# Editing a minibinder against shikimate kinase

The starting design is a 92-residue minibinder that meets its target, shikimate kinase from Alteromonadales, with a sheet, a long loop and a helix.

Target sequence: MVTDVGCEHLDLDTLAWQATTPPTRKPINESKDTIDDFLSKHYSWVIEGCYSDLVELVLDDATELVFLDLPASLCVENAKQRPWEPHKYPSKEAQDANLSLLIDWIKNYDDRKDEFSRKAHQKVYENFAGTKQRIIEN

Starting binder: LPEGLVELRREPLPDGTLIVYATEDRTEVGGAFDSKDYEYDYPYFPSENGGPLTIPIPEGASDEEVQRIADDYLRKLRAVVEAYLRARRARQ

The predicted pose of the binder on its target:
Amino acid sequence: MVTDVGCEHLDLDTLAWQATTPPTRKPINESKDTIDDFLSKHYSWVIEGCYSDLVELVLDDATELVFLDLPASLCVENAKQRPWEPHKYPSKEAQDANLSLLIDWIKNYDDRKDEFSRKAHQKVYENFAGTKQRIIEN
Amino acid sequence: LPEGLVELRREPLPDGTLIVYATEDRTEVGGAFDSKDYEYDYPYFPSENGGPLTIPIPEGASDEEVQRIADDYLRKLRAVVEAYLRARRARQ
Repeated sequence: MVTDVGCEHLDLDTLAWQATTPPTRKPINESKDTIDDFLSKHYSWVIEGCYSDLVELVLDDATELVFLDLPASLCVENAKQRPWEPHKYPSKEAQDANLSLLIDWIKNYDDRKDEFSRKAHQKVYENFAGTKQRIIEN
Repeated sequence: LPEGLVELRREPLPDGTLIVYATEDRTEVGGAFDSKDYEYDYPYFPSENGGPLTIPIPEGASDEEVQRIADDYLRKLRAVVEAYLRARRARQ
């Protein structure tokens, strides 16, 4: 997560994917165009997401980087306790049914080698020269 | 159907078809729901990840291990999609 104070919020999930079957990553230049448009419209902003490749596009403009590096067990517990999100799931039952896939995804964070991996996120964090913090607990 | 993906499992449901796939390089397994009446391409993504929740395939996994991963994924995908379809029918 990269931040600037007094913020408009951009969730990278909204701009990272094409509506194919299955969904595929949008070309990075198309996502960049959307991000650049958001940055041009807002003095202060927060950009949030798990996409290390997209986060790298905004690091030169960011004043602060926050890396949420919670242990997998805590991430699983937090996912189980999330309230129903009607903008993402059409019912609480659908959200609960999705939990097992989400838990599997969380548990593989250390094993992934792509832009969603802990290794990729750690590398971005280590390379950021500005104000940063790494959060390892609630 | 997209380039670079190989179908592992297909299961018809009343409103569409469950598909479990692997990447051609056998690095991950994912899934989709192909429906002409509904756009449920990724009903199981979290808010921080708007795409499919793919599972990495261990390096050196046997064909049998890949098939086991695909079967487990299909079971979980079915549960999610059936819950989505129930919610949609209740709205109608």

The binder's sheet covers target T21 and P22. Its loop sets L53 against target L101, L102 and W105, with E48 and T54 reaching target R82 and R112. Its helix runs along the target from P90 to D104.

All structures and outcomes here are computed, not measured, with each effect judged by comparing predicted interfaces. Each candidate is built on the best design so far and compared with it.

## E48P+A83N

Will the target be bound less tightly after E48P+A83N? Yes, less tightly, the prediction says. The candidate has no reliable placement, so explanations are tentative. Proline cannot keep binder E48's salt bridge to target R82, and asparagine may crowd the spot where helix residue A83 meets target E93 and A94.

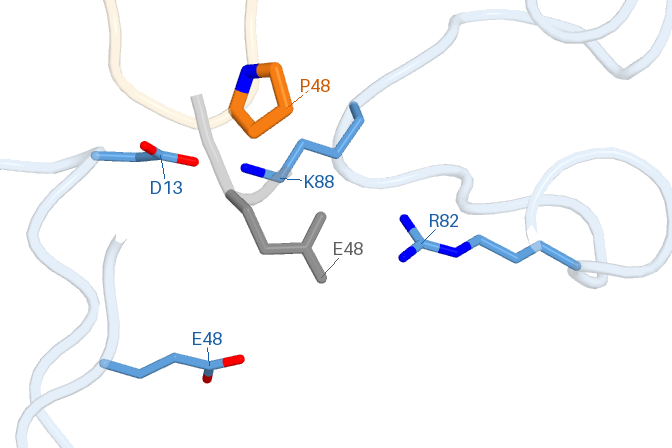
E48P near target D13, R82 and K88, overlaid on the earlier pose, with the old side chain gray, the new orange and target residues blue. Here and below, any dashes link polar atoms that lie close in one sampled model; a bond that most other predictions lack is treated as absent in the text.

## E28F+E48D

Is the E28F+E48D candidate worse at binding the target? No, it is predicted to be better, and both edits carry forward. On the sheet, F28 rests against target R112 and D114, giving up a salt bridge to the former but removing a like charge beside the latter. In the loop, the shorter D48 bridges target R82 and K88, hydrogen-bonds to Y89 and touches L102, despite the nearby acid E85. Either edit could account for the gain.

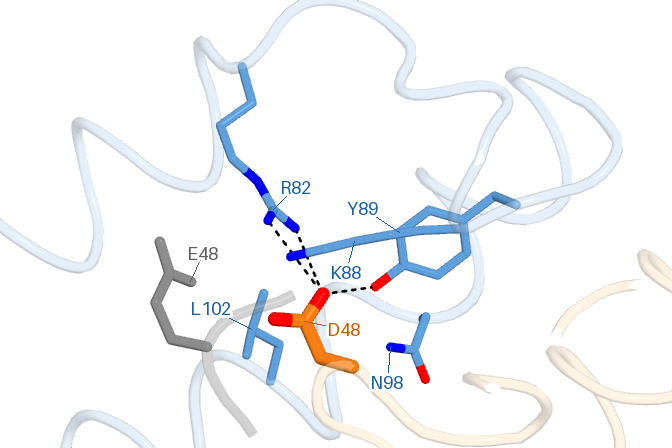
E48D with target R82, K88, Y89, N98 and L102, the old binder overlaid on the new pose.

## Y44W+N49D+K76E

Is Y44W+N49D+K76E predicted to make the better binder? No, a far worse one, and its position on the target is uncertain. Binder Y44 has no stable contact to lose. The charges are likelier culprits: N49D adds an acid near target D13, and K76E turns the salt-bridge partner of target D104 into a like charge.

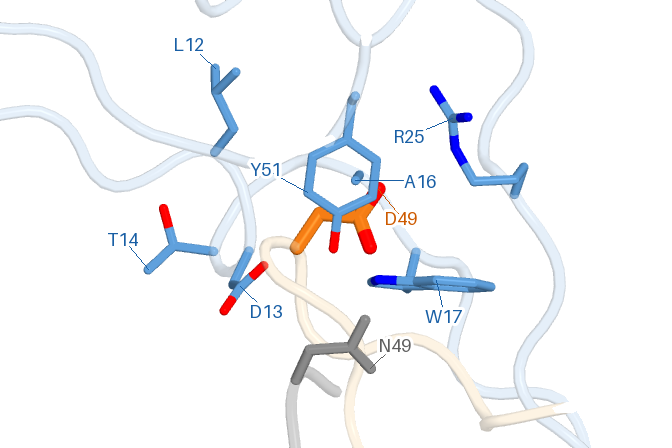
N49D near target D13, W17 and Y51, overlaid on the earlier pose.

## T54V+R86K

Does T54V+R86K gain or lose affinity? It is predicted to lose affinity. Valine resembles threonine in shape but lacks its hydroxyl. Loop position 54 loses its hydrogen bonding to target R112, and binder F28 also parts from that arginine. K86 keeps the salt bridge to target E93, so T54V is the likelier cause.

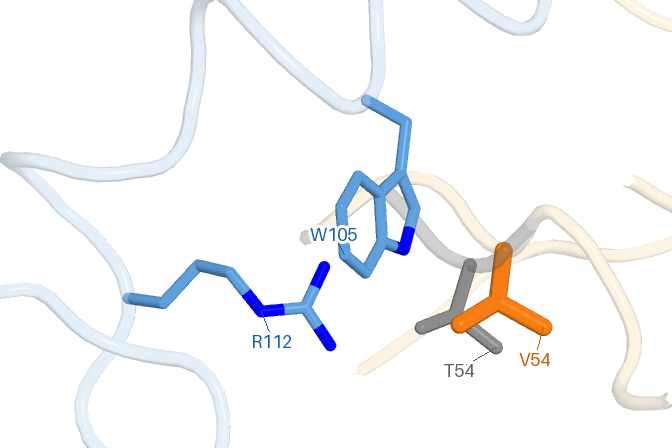
T54V beside target W105 and R112.

## Y44W+D48P+I55T

Could Y44W+D48P+I55T weaken the interaction? Yes, it likely weakens it greatly. Binder W44 reaches target P23, but P48 keeps only the contact with target L102, losing the aspartate's polar network. Binder T55 leaves target D104 and just grazes N108. The added ring apparently cannot make up for these losses.

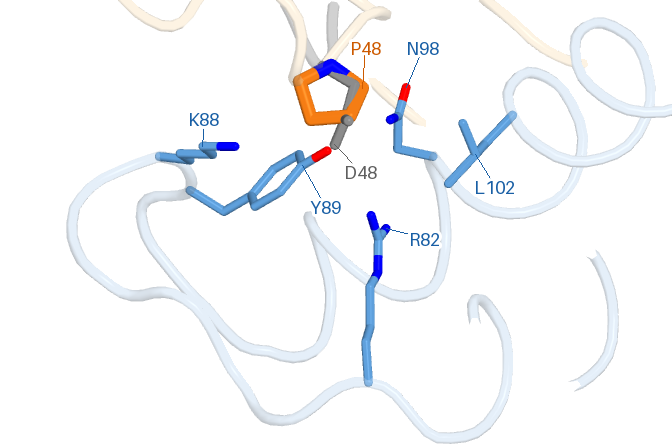
D48P among target R82, K88, Y89, N98 and L102.

## I55L+A83R+R86G

How would you describe the impact of I55L+A83R+R86G on binding? Negative, according to the prediction. Binder L55 adds target W105 to its contact with D104. On the helix, R83 trades target E93 and A94 for a hydrogen bond to the backbone of A97, while G86 abandons the salt bridge to E93. Loosening this end of the helix may outweigh the additions.

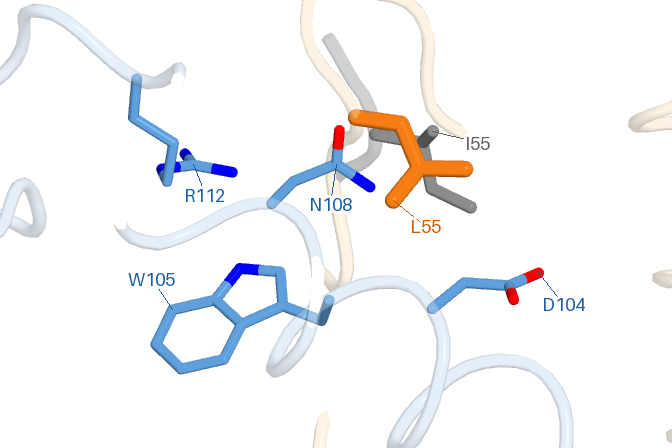
I55L with target D104, W105, N108 and R112.

## Y44Q+T54E+K76H

Will the target be held less tightly after Y44Q+T54E+K76H? Yes, far less tightly in the model, which finds no dependable pose. An acid at binder position 54 might seem suited to target R112, but it replaces a compact hydrogen-bonding residue. Histidine at 76, shorter than lysine and mostly neutral, probably serves target D104 poorly.

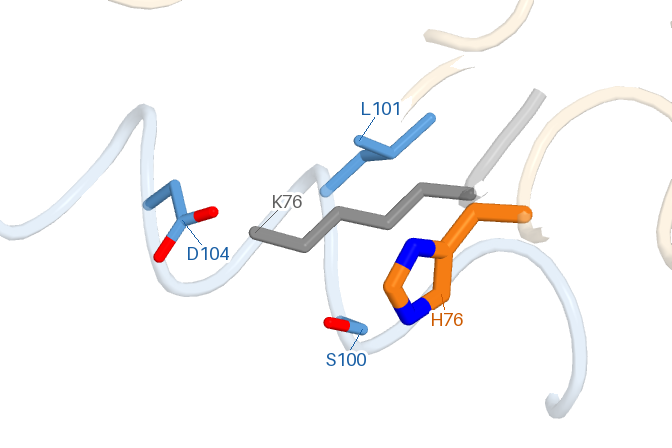
K76H beside target S100, L101 and D104.

## Y44W+D48N+G50V

Is the Y44W+D48N+G50V candidate a worse binder? Yes, it is computed to be worse. Binder W44 now lies against target Y89, but neutral N48 loses the bridges to target R82 and K88 and only skims D13. Binder V50 loses glycine's faint contact with target W17 and P23, and binder P52 also leaves P23, suggesting a rearranged loop.

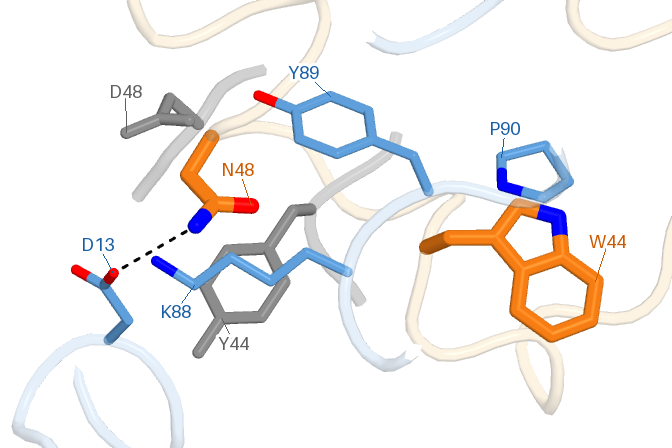
D48N and Y44W with target D13, K88, Y89 and P90, the old binder overlaid on the new pose.

## A32D+K76R+Y84L

Is A32D+K76R+Y84L predicted to bind better? No, it is predicted to bind worse. Binder R76 keeps the bridge to target D104 and adds hydrogen bonding to S100. However, D32 on the sheet loses target T21, and L84 on the helix no longer reaches target Y89. The reduced packing may explain the decline.

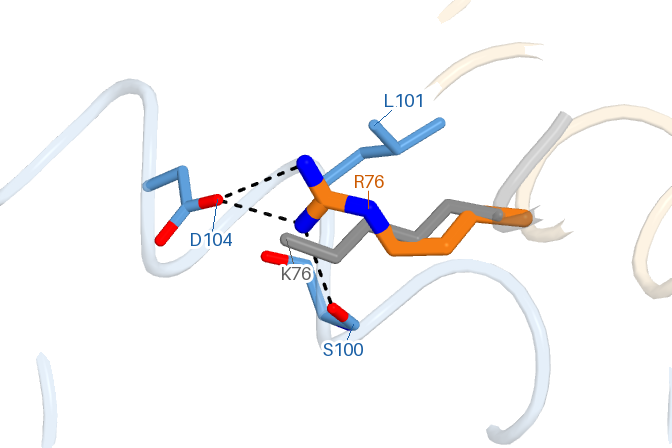
K76R with target S100, L101 and D104.

## S47E+D48N+L53M

Does affinity rise or fall with S47E+D48N+L53M? It is expected to fall. Binder E47 takes over the contacts with target R82, Y89 and L102, while N48 retains only faint ones and nothing replaces its bridge to target K88. Binder M53 meets the same hydrophobic patch as leucine. An acid one position earlier seems an incomplete substitute.

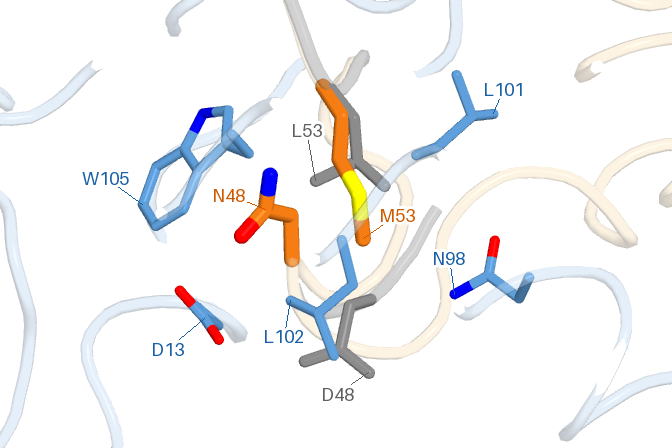
D48N and L53M with target D13, N98, L101, L102 and W105, the old binder overlaid on the new pose.

## Y44H+N49D+K76R

Could Y44H+N49D+K76R weaken the interaction? Yes, it likely does. Binder H44 makes no lasting contact, and R76 again bridges target D104. Binder D49 sits near acidic target D13, and binder T54 loses a hydrogen bond to target R112. A disturbed loop is a plausible cause, though R76 is not cleared.

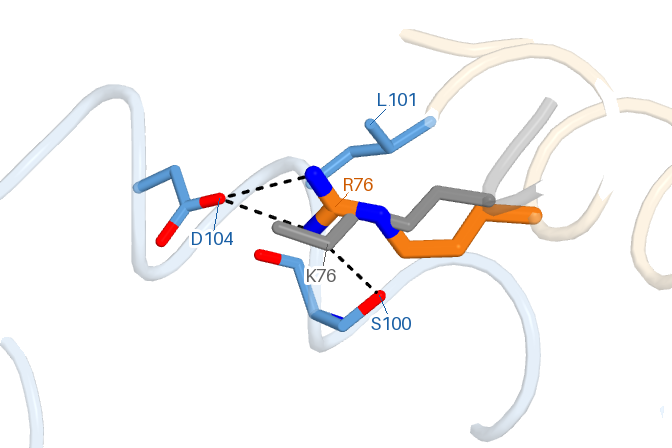
K76R beside target S100, L101 and D104.

## G50S+T54V+Y84F

What impact does G50S+T54V+Y84F have on binding? A strongly negative one is predicted. Binder S50 and F84 keep their predecessors' neighbors, the latter target Y89, P90 and A94. Binder V54 again forfeits hydrogen bonding to target R112, and binder D48 loses its bond to target Y89. These changes do not fully explain so large a drop.

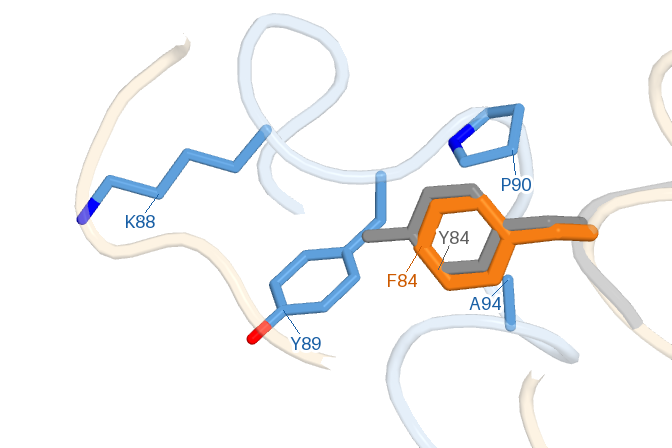
Y84F with target K88, Y89, P90 and A94.

## Y44L+N49Q+Y84K

Will the target be bound less tightly after Y44L+N49Q+Y84K? Yes, less tightly, as modelled. Binder L44 and Q49 make only glancing contacts. K84 keeps target P90 but loses Y89 and A94, a surface that probably suits a broad ring better. The pose shifts, and binder D48 separates from target R82 and Y89.

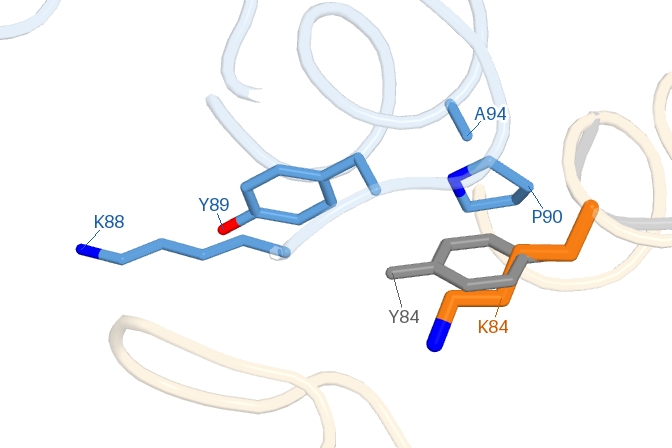
Y84K near target K88, Y89, P90 and A94.

## F28W+T54M

Is the F28W+T54M candidate worse at binding? Yes, it is predicted to be far worse, and it cannot be placed with confidence. Both edits enlarge binder residues facing target R112, and methionine removes the threonine hydroxyl. Crowding and lost hydrogen bonding are both possible reasons.

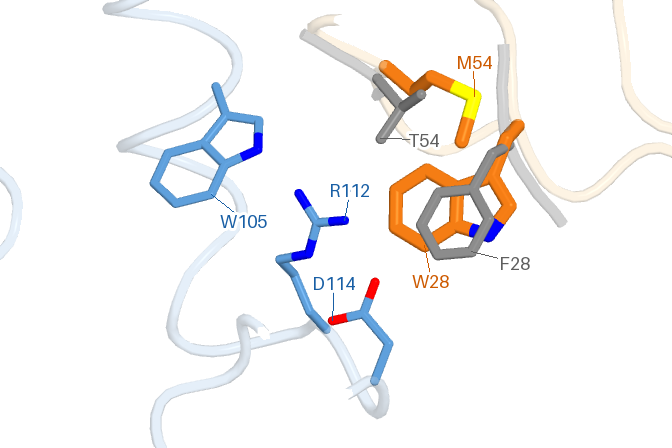
F28W and T54M near target W105, R112 and D114.

## Y21W+I55R+P56L

Is Y21W+I55R+P56L predicted to make the better binder? Yes, it is predicted to be better, and all three edits are kept. Binder W21 covers target P22 as tyrosine did. R55 adds a salt bridge to target D104, where isoleucine offered only a nonpolar surface. L56 stays against target N108 and exchanges R112 for D111. Binder T54 loses its backbone hydrogen bond to target R112 but keeps the other. The new charge pairing is an appealing explanation, though it is not isolated.

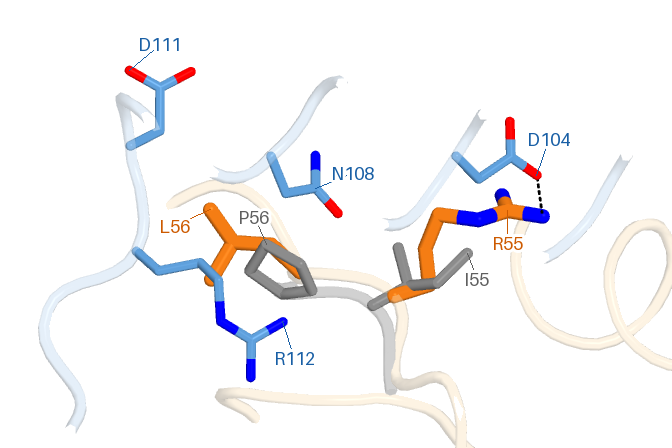
P56L and I55R with target D104, N108, D111 and R112.

## S35A+R86K+R91Q

Does S35A+R86K+R91Q gain or lose affinity? It is predicted to gain, and these edits are kept too. Binder position 35 has no stable contact before or after. K86 preserves the bridge to target E93 and also lies against it, while Q91 largely withdraws from target P90. The contacts do not clearly explain the gain, but the result supports suspecting T54V in the earlier T54V+R86K candidate.

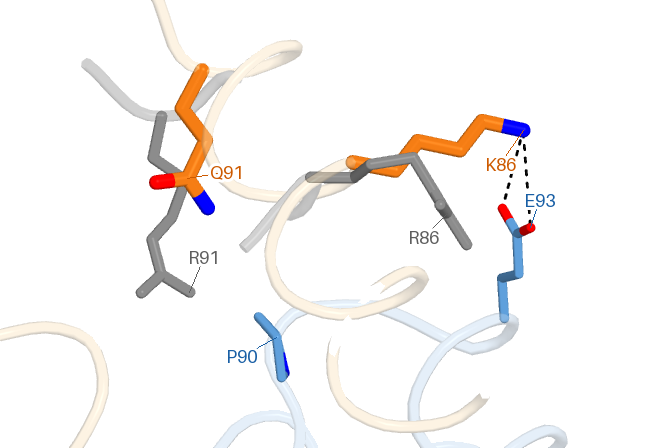
R86K and R91Q with target P90 and E93.

## The resulting design

The best design overall carries Y21W+E28F+S35A+E48D+I55R+P56L+R86K+R91Q. It has a confidently modelled interface and is predicted to bind far better than the start.

Final binder: LPEGLVELRREPLPDGTLIVWATEDRTFVGGAFDAKDYEYDYPYFPSDNGGPLTRLIPEGASDEEVQRIADDYLRKLRAVVEAYLKARRAQQ

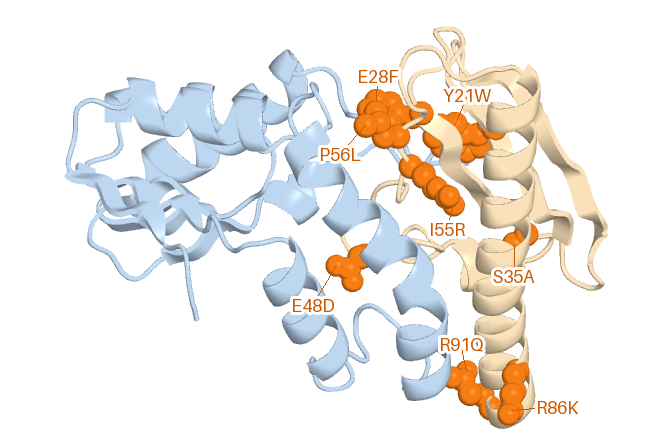
The whole final complex, with the target pale blue, the binder pale orange and changed side chains as orange spheres.

## What this target wants

The predictions favor nonpolar packing flanked by matched charges, although edits made together leave individual credit uncertain. Binder W21 and A32 cover target P22, L53 meets the L101, L102 and W105 patch, L56 rests against N108 and D111, and Y84 spans Y89, P90 and A94. Around them, the favored binder residues are aspartate at 48 for target R82 and K88, threonine at 54 and phenylalanine at 28 for R112, arginine at 55 and lysine at 76 for D104, and lysine at 86 for E93.

The predictions disfavor candidates that remove the acid at binder position 48, replace T54 or K76, enlarge A83, swap out Y84 or add an acid at 49 near target D13. Position 44 offers no clear benefit in any combination tried.